The target is uS17, a protein of the small ribosomal subunit, here from a bacterium of the PVC group. Its binding site lies mostly on β-strands, where small hydrophobic patches sit among many charged side chains. The binder is an antibody Fv.

Target sequence: MSEKPRKPLTKYRGVVSRESGDQTIRVVLDYLTRHPKYGKILKRSTVAHVHDADKQAKVGDVVEICKCRPLSKTKNWRLIRVIESK

Starting Fv: VH: QVQLVQSGAEVKKPGSSVKVSCKASGGDSKYVVIGWVRQAPGQGLEWVGSVSMASGKTNYARKFQGRVTITADKSSNIAYMELTSLRFEDTAVYYCARSYDFSNDNYDYIELDFFRVWGQGTTVTVSS VL: QSALTQPPSASGSPGQSVTISCTGTYNDIGDYGRISWYQQHAGKVPKLMIFEVDVRDSGVPDRFSGSKSGNTASLTVSGLQAEDEADYYCSSLDVEDMAIVFGGGTKLTVL

The predicted pose of the binder on its target:
């Protein structure tokens, strides 16, 4: 009996909008969904409070992030890497 | 350090085809998208289409659908734009430009934002 | 052809401020539009100035600023200098087609 393969970790790209002194960066993620019945494009926005343990990212950097277990009340994202510094 | 170098100028007859190359060097390549933007003499910028260098996913402007093919050679890090059935109004400078795919990994579309690095441009002249 | 509307020209004297508008629709500029501005000097390739509405790219002077209200984005150039004379293009993603759209361009003249 074989086990199901694990789903790949969902990775997001975004631009850093703010830095914080608590090893946190702010990334605004805009994403699009399609209403299943009417087909209308719906814009959504999420603010990701991203843990940046090594303070790698600066405002304007393109970053790769993913969801993680909550590190605090509002911090449930982590930085995977900086893709490009501005 | 990141550079885009394009192939040289082309003079073509109406009804023929042109294929322009864009070699990317430097930088991280995982999410890189090469976009093609053209500019006719005295006119503004017009997006033609884009390709993901890693996956080969493409998206084309509606105006060019059916006449354009954009491809990526991952091993050589070269993107190509081929435009067929050339008309006089296709006379333009064709730029390649570098961006990133901002969609998540599970989607089959390219979600672009901005173009930071631009190639030098390739002049294509359609003349009889 | 561009889906975003810019004035064809703008002008100002050195030291003044000039604002260039870029008007689109809900599908391209809207509440969450990904708006960029490009400067192009005559005979040169375009240069990214502003992305994500209001983030300056590296090396861009802070006298360039971006903003958005409703379906209109704006580029403001304060403390106008002679080297600011160029064509300026706005750009956004049209989310219905996942297509990049450009404005028609604005020729900025420094008097």
């Amino acid at each position: 009996m074989s086990e199901k393969p694990r789903k790949p970790l969902t990775k997001y790209r975004g631009v850093v909008s703010r830095e914080s002194g608590d090893q946190t960066i702010r990334v605004v993620l805009d994403y699009l969904t399609r209403h299943p019945k009417y087909g209308k494009i719906l814009k959504r926005s999420t603010v990701a409070h991203v843990h940046d343990a090594d303070k790698q990212a600066k405002v304007g950097d393109v970053v790769e992030i993913c969801k993680c277990r909550p590190l605090s009340k509002t911090k449930n994202w982590r930085l995977i890497r900086v893709i490009e510094s501005k | 350090q990141v550079q885009l170098v394009q192939s040289g100028a082309e003079v073509k007859k109406p009804g023929s085809s042109v294929k322009v190359s864009c070699k990317a060097s430097g930088g991280d390549s995982k999410y890189v998208v090469i976009g093609w933007v053209r500019q006719a003499p005295g006119q503004g910028l017009e997006w033609v289409g884009s390709v993901s260098m890693a996956s080969g996913k493409t998206n084309y402007a509606r105006k060019f659908q059916g006449r354009v093919t954009i491809t990526a050679d991952k091993s050589s890090n070269i993107a190509y734009m081929e435009l067929t059935s050339l008309r006089f109004e296709d006379t333009a400078v064709y730029y390649c430009a570098r961006s990133y795919d901002f969609s998540n990994d599970n989607y089959d579309y390219i979600e672009l934002d901005f173009f930071r690095v631009w190639g030098q441009g390739t002049t294509v002249t359609v003349s009889s | 052809q561009s889906a975003l509307t810019q004035p064809p020209s703008a002008s100002g004297s050195p030291g003044q401020s000039v604002t260039i508008s870029c008007t689109g629709t809900y599908n391209d500029i809207g509440d969450y539009g990904r708006i960029s501005w490009y400067q192009q000097h005559a005979g040169k390739v375009p240069k990214l100035m502003i992305f994500e509405v209001d983030v300056r790219d590296s090396g861009v002077p802070d006298r360039f600023s971006g903003s958005k209200s409703g379906n209109t984005a704006s580029l403001t150039v304060s403390g106008l200098q002679a080297e600011d004379e160029a064509d300026y293009y706005c750009s956004s993603l049209d989310v219905e087609d996942m297509a990049i759209v450009f404005g028609g361009g604005t020729k900025l003249t420094v008097l």

All structures here are computed, and every effect on binding is judged from those models rather than measured. Binder residues carry H: or L: for the heavy or light chain and are numbered sequentially along each, while residues without a prefix belong to the target. Each round applies a few swaps to the reference, the best design so far.

The first round is H:Arg116Asp + L:Val95Trp. In the starting design, H:Arg116 of CDR-H3 forms a salt bridge with Glu84 and leans on Lys86, while L:Val95 of CDR-L3 rests against Leu32 and Lys43. Predicted affinity is far lower, and no reliable complex emerges. Aspartate would face Glu84 with the same charge, and tryptophan may overfill the valine's space, so either could be responsible.

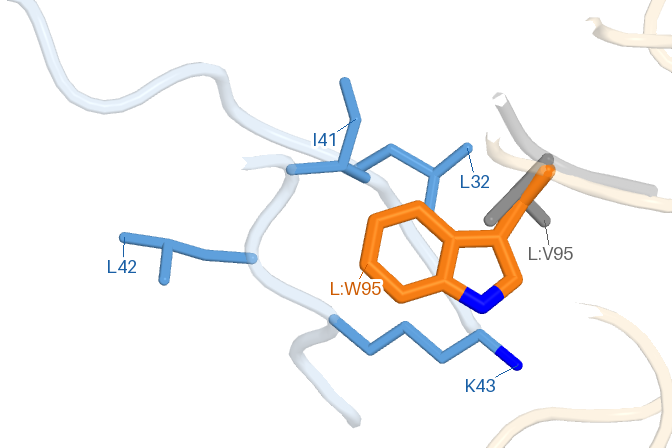
L:Val95Trp overlaid near Leu32, Ile41 and Lys43, with the old side chain gray, the new one orange and target residues blue. In every panel, a dashed line is a polar contact in that particular model; the description keeps to bonds found in a majority of the models.

Next comes H:Ser103Gln + L:Asp57Tyr. H:Ser103 in CDR-H3 makes a backbone hydrogen bond with Arg13, and L:Asp57 in CDR-L2 only grazes Lys86. The variant is expected to be a much weaker binder, and its placement is uncertain. A longer side chain may not fit where the loop runs so close to Arg13, though the tyrosine could also contribute.

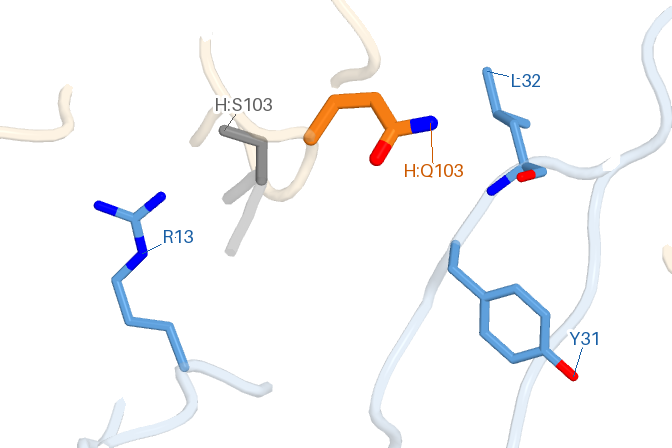
H:Ser103Gln beside the target's Arg13, Tyr31 and Leu32.

Round three tries H:Tyr31Leu + H:Arg98Lys. The CDR-H1 tyrosine lies against Arg13, Glu64 and Ile83 and hydrogen-bonds to Glu64; the arginine pairs with Glu84. This design underperforms badly in silico, with no dependable pose. Leucine lacks both ring and hydroxyl, and lysine keeps the charge but not arginine's broad hydrogen-bonding head, so both contacts may suffer.

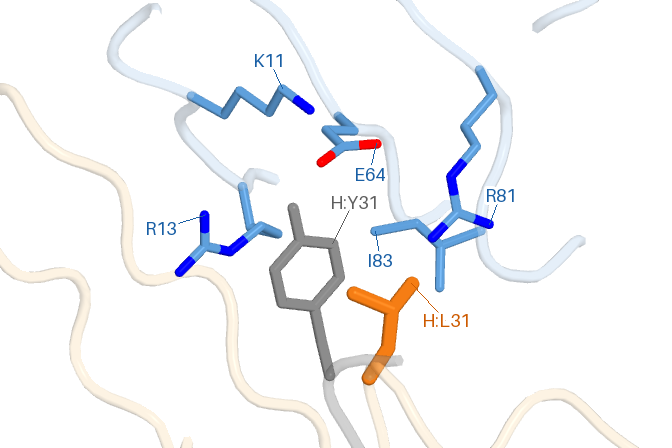
H:Tyr31Leu overlaid near Arg13, Glu64 and Ile83.

H:Ser103Gly + H:Tyr107Ser changes the serine bonded to Arg13 and a CDR-H3 tyrosine with no lasting target contact. Predicted affinity is higher, and this becomes the reference. Glycine keeps the backbone bond, H:Ser107 stays clear of the target, and nearby H:Asp105 now lies against Lys11 and hydrogen-bonds to its backbone. Glycine's flexibility may let the loop settle along the strand, although the swaps are not tested separately.

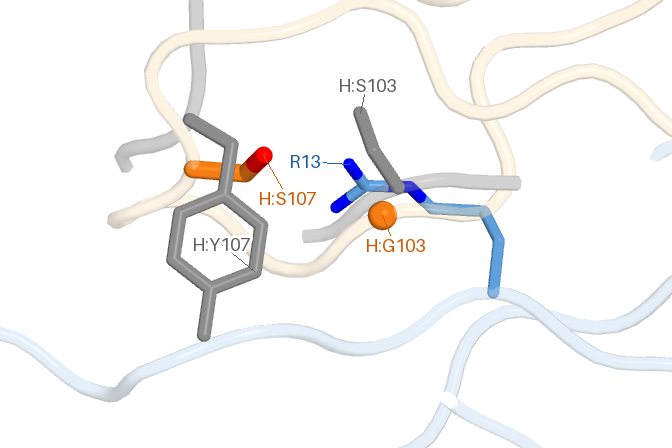
H:Ser103Gly + H:Tyr107Ser, shown with Arg13.

In round five, H:Phe102Asn + L:Ser58Leu replaces a CDR-H3 ring that covers Arg13, Gly14, Val15 and Val62 in the starting model, and a CDR-L2 serine at the fringe of Lys86. A far weaker binder is expected, and the model finds no convincing pose. Gly14 has no side chain, leaving a flat spot that probably suits a ring much better than a small polar amide.

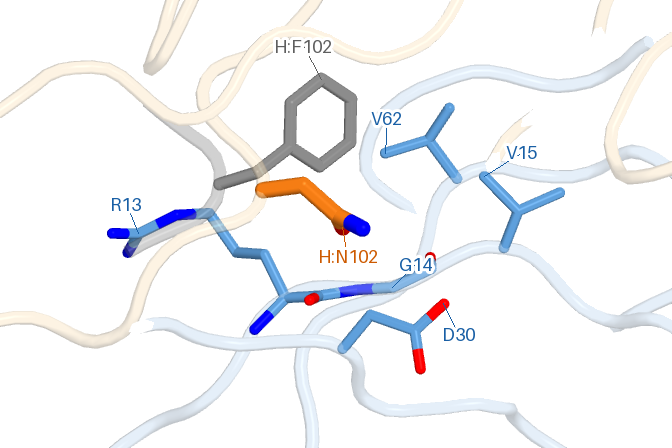
H:Phe102Asn near Arg13, Gly14, Val15 and Val62.

Round six combines H:Phe102Ala + H:Gly103Pro + H:Asn104Lys + L:Asp31Lys. Besides the same ring and the glycine at Arg13, it alters H:Asn104, which touches Thr10 and Tyr12, and L:Asp31, which brushes Lys43. Predicted affinity falls steeply, leaving no trustworthy complex. Several causes are plausible: alanine uncovers the hydrophobic patch, proline stiffens the backbone and removes its NH, and the lysines approach already basic surroundings.

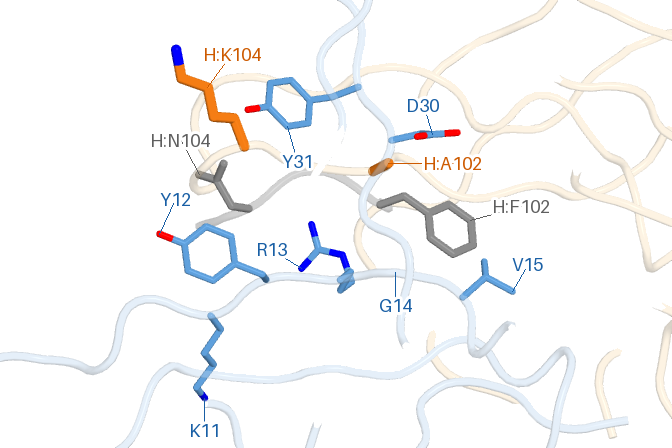
H:Phe102Ala and H:Asn104Lys along the target stretch from Lys11 to Val15.

The seventh round is H:Asp105Glu + H:Phe114Leu + L:Ser58Thr + L:Asp97Leu. H:Asp105 holds Lys11 and salt-bridges Arg13, H:Phe114 touches Val62, L:Ser58 skims Lys86, and L:Asp97 has no regular partner. The variant underperforms in silico. The Fv shifts, and H:Glu105 stays on Lys11 but loses the Arg13 bridge and sits near the like-charged Glu64. H:Leu114 moves to Val15, L:Thr58 reaches Val59 and Lys86, and H:Phe102 leaves Val62. The new contacts apparently do not repay those lost.

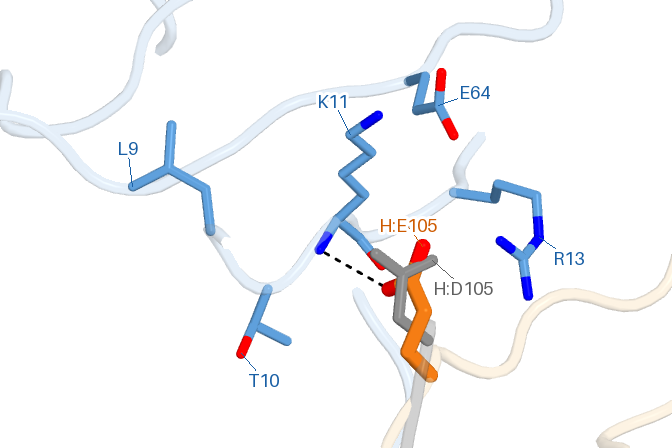
H:Asp105Glu among Lys11, Arg13 and Glu64.

Then comes H:Lys30Glu + H:Tyr100Phe + H:Glu111Arg + L:Val53Asp. H:Lys30 sits near the like-charged Lys11, and H:Tyr100 lies on Val62, Ile83 and Glu84, hydrogen-bonding to the last. H:Glu111 hardly reaches the target's Tyr31, and L:Val53 makes no stable contact. The result is expected to be a stronger binder and takes over as the reference.

H:Arg111 now salt-bridges Asp30, as does L:Arg34. H:Glu30 pairs with Arg81, though it is also near Glu64. H:Phe100 keeps the ring's packing without the hydroxyl, and L:Asp53 remains out of contact. Better charge matching is a likely explanation, but no single swap can claim it.

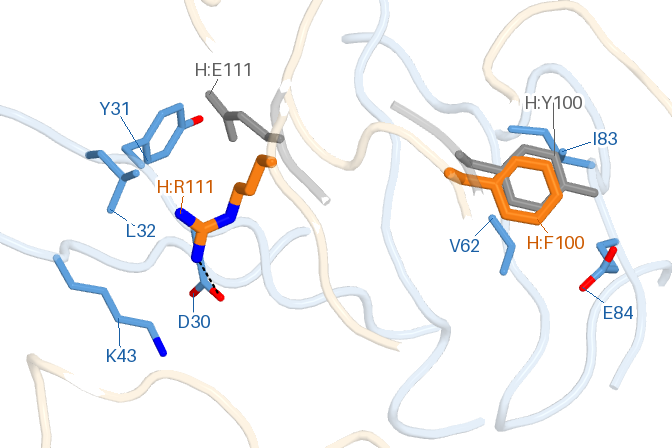
H:Tyr100Phe and H:Glu111Arg with Val62, Ile83, Glu84 and Asp30.

Round nine, H:Asp101Met + H:Gly103Glu + H:Asn104Tyr + H:Arg111Ile, stays within CDR-H3. H:Asp101 and H:Gly103 make backbone bonds with Arg13, H:Asn104 touches Thr10 and Tyr12, and H:Arg111 pairs with Asp30. Predicted affinity is lower. In a shifted pose, the methionine and glutamate lose hold of the target, H:Tyr104 meets Tyr12 and the Arg13 backbone, and H:Ile111 rests on Leu32. H:Tyr31 also lets go of Glu64. Giving up so many polar anchors probably outweighs the new packing.

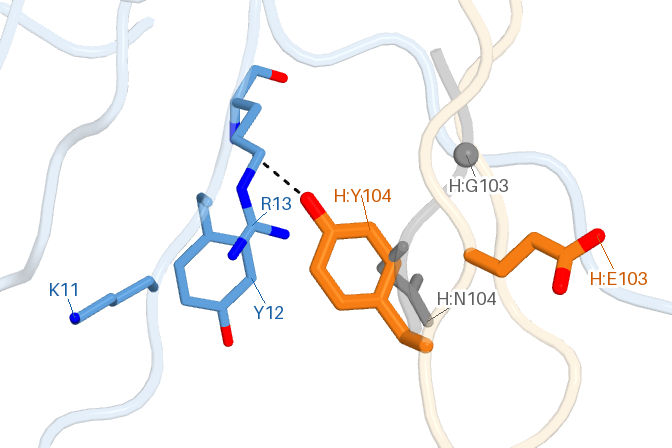
H:Asn104Tyr and H:Gly103Glu near Lys11, Tyr12 and Arg13.

H:Ser55Tyr + H:Asp101Ile pairs a CDR-H2 position that has no settled contact with the aspartate bonded to Arg13. It outperforms the reference in silico and replaces it. H:Ile101 keeps the backbone bond, so that bond needs no acidic side chain, while H:Tyr55 finds no partner. H:Gly103 now bonds backbone to backbone with Arg13, and H:Arg111 adds a bond to the Asp30 backbone, although H:Asp28 and H:Glu30 lose Arg81. Isoleucine is β-branched and may favor a strand-like loop shape, but its effect is not isolated.

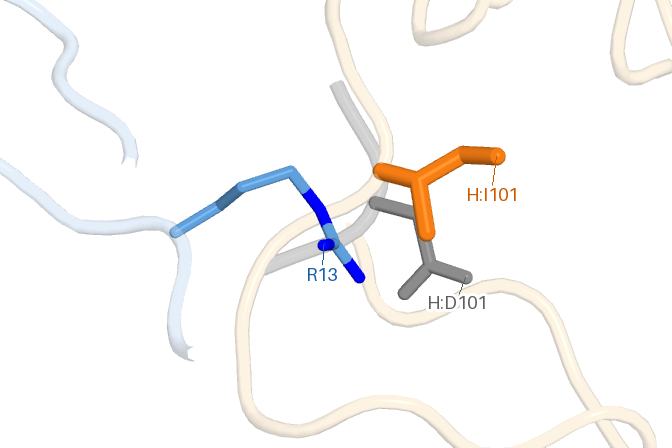
H:Asp101Ile next to Arg13.

Round eleven makes H:Phe100Gln + H:Gly103Lys + H:Arg111Thr + L:Gly33Ala. The heavy-chain residues engage the Val62, Ile83 and Glu84 patch, the Arg13 backbone and Asp30, respectively, while L:Gly33 just skirts Lys43. Predicted affinity drops sharply. The pose moves, and H:Gln100 gains a hydrogen bond to Glu84 but abandons Ile83. H:Lys103 still bonds to Arg13, though H:Ile101 no longer does. H:Thr111 loses Asp30, and L:Ala33 is out of contact. Weakening several anchors at once is the likely cost.

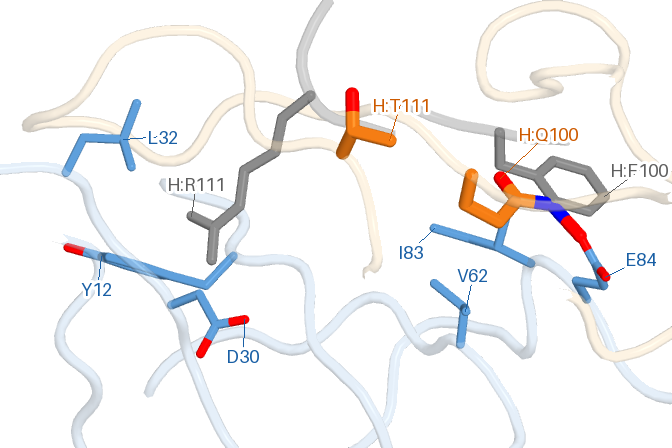
H:Phe100Gln and H:Arg111Thr with Val62, Ile83, Glu84 and Asp30.

H:Phe102Tyr + H:Arg116Lys follows, changing the ring now on Gly14 and Val62 and an arginine paired with Glu84. This is expected to be a far weaker binder, with no credible pose. Both swaps look conservative, yet the hydroxyl may be unwelcome on the nonpolar patch, and lysine may not reproduce arginine's geometry. Every replacement tried at either position accompanies a large predicted loss, though always alongside other swaps.

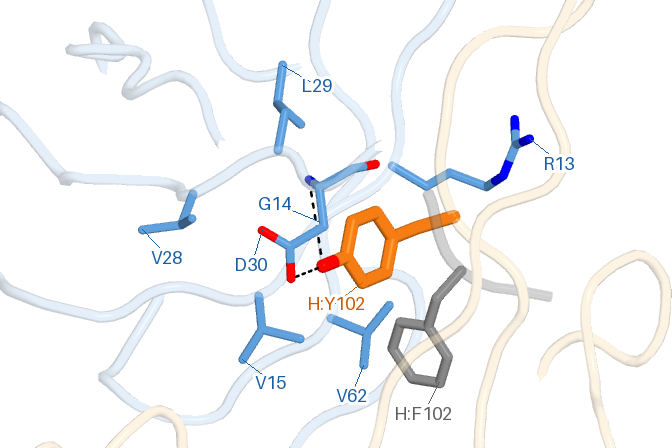
H:Phe102Tyr near Gly14, Val15 and Val62.

Round thirteen, L:Arg56Lys + L:Asp57Gln, alters CDR-L2, where the arginine makes a backbone bond with Lys86 and the aspartate lightly brushes it. Predicted affinity is essentially unchanged, so the reference stands. L:Lys56 keeps the bond, L:Gln57 stays marginal, and L:Ser58 and H:Arg116 add bonds to the target backbone. These side chains seem to matter little, as fits a contact made through the main chain.

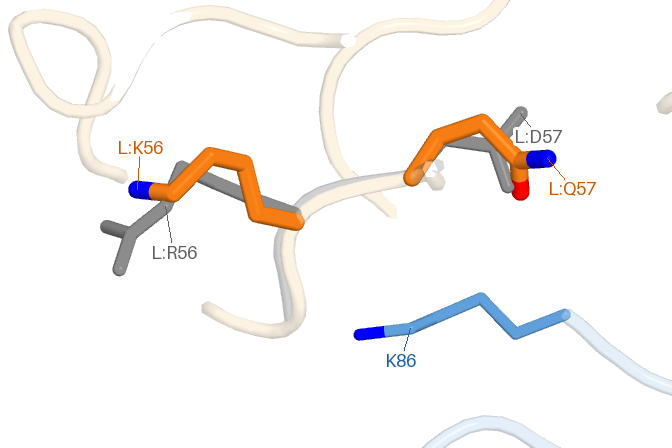
L:Arg56Lys + L:Asp57Gln beside Lys86.

In H:Gly103Val + L:Tyr32Phe, the glycine is paired with the Arg13 backbone, and the CDR-L1 tyrosine has a backbone hydrogen bond with Lys43. The design underperforms by a wide margin in silico. The Fv shifts, H:Val103 scarcely reaches Arg13, and L:Phe32 merely rests on Lys43. H:Tyr31 loses Glu64, and H:Phe100 loses Ile83. Every variant with a residue larger than serine at H:103 fares worse, which suggests little room there, though none changes that position alone.

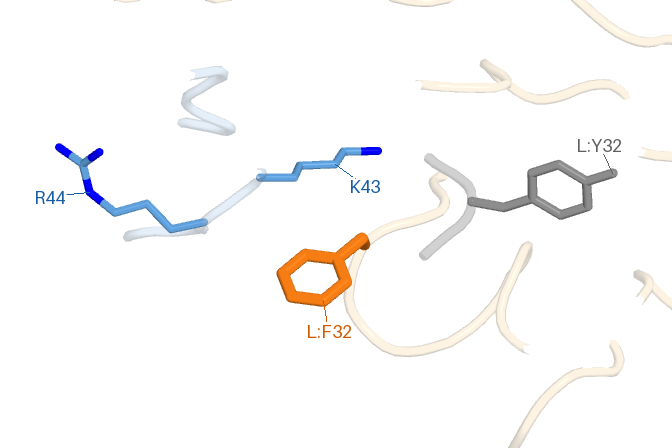
L:Tyr32Phe near Lys43 and Arg44.

Round fifteen tests H:Asp113Glu + L:Asp31Val, whose aspartates only graze Val15 and Lys40, respectively. The variant performs about level with the reference in silico and is not carried forward. H:Glu113 has no persistent contact, L:Val31 gains a backbone bond with Lys43, and H:Arg111 loses its packing on Asp30. Small gains and losses may simply cancel.

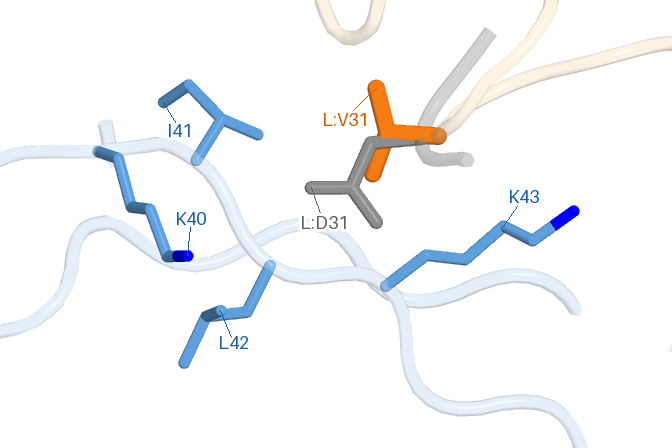
L:Asp31Val along Lys40, Ile41, Leu42 and Lys43.

H:Ser29Gln + L:Phe51Pro changes a CDR-H1 serine at the edge of Ile83 and a framework ring lying on Val15, Gly60 and Lys86. A weaker binder is expected. Neither new residue holds a contact, and as the pose shifts, H:Tyr31 leaves Ile83 and L:Arg34 leaves Val28. Losing the ring is the likelier cause, since proline cannot cover the same surface and may distort the framework strand.

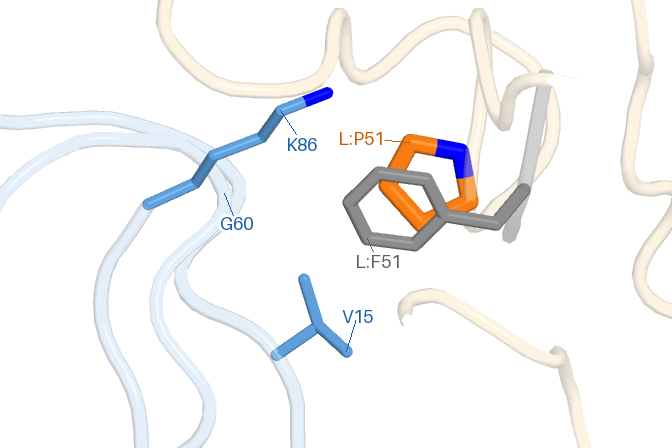
L:Phe51Pro near Val15, Gly60 and Lys86.

The best design overall is the reference from round ten, with a confidently modelled interface and much higher predicted affinity than the start. It carries H:Lys30Glu + H:Ser55Tyr + H:Tyr100Phe + H:Asp101Ile + H:Ser103Gly + H:Tyr107Ser + H:Glu111Arg + L:Val53Asp.

Final Fv: VH: QVQLVQSGAEVKKPGSSVKVSCKASGGDSEYVVIGWVRQAPGQGLEWVGSVSMAYGKTNYARKFQGRVTITADKSSNIAYMELTSLRFEDTAVYYCARSFIFGNDNSDYIRLDFFRVWGQGTTVTVSS VL: QSALTQPPSASGSPGQSVTISCTGTYNDIGDYGRISWYQQHAGKVPKLMIFEDDVRDSGVPDRFSGSKSGNTASLTVSGLQAEDEADYYCSSLDVEDMAIVFGGGTKLTVL

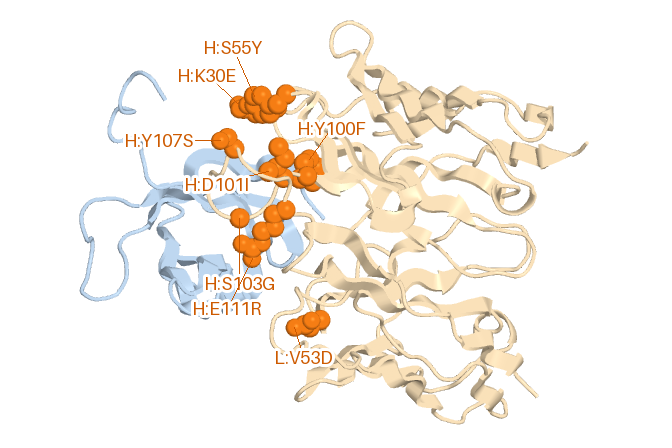
The final complex, with the target pale blue, the binder pale orange and side chains that differ from the start as orange spheres.

For this target, the predictions favor a CDR-H3 that lies closely along Arg13, with backbone bonds from H:Ile101 and H:Gly103 and a short acidic side chain at H:105. They favor aromatic rings on the nonpolar patches: H:Phe102 over Gly14 and Val62, H:Phe100 over Val62 and Ile83, and L:Phe51 over Val15 and Gly60. The target's acids appear best met by arginine, with H:Arg98 and H:Arg116 at Glu84 and H:Arg111 and L:Arg34 at Asp30, and by the hydroxyl of H:Tyr31 at Glu64.

Because the swaps come in groups, these preferences are inferences. The models argue against bulk or proline at H:103, replacing the phenylalanines with smaller or more polar residues, and trading away the arginines at Glu84, even for lysine. Peripheral positions such as L:31, L:56 and H:113 appear to tolerate the changes tried, without any predicted gain.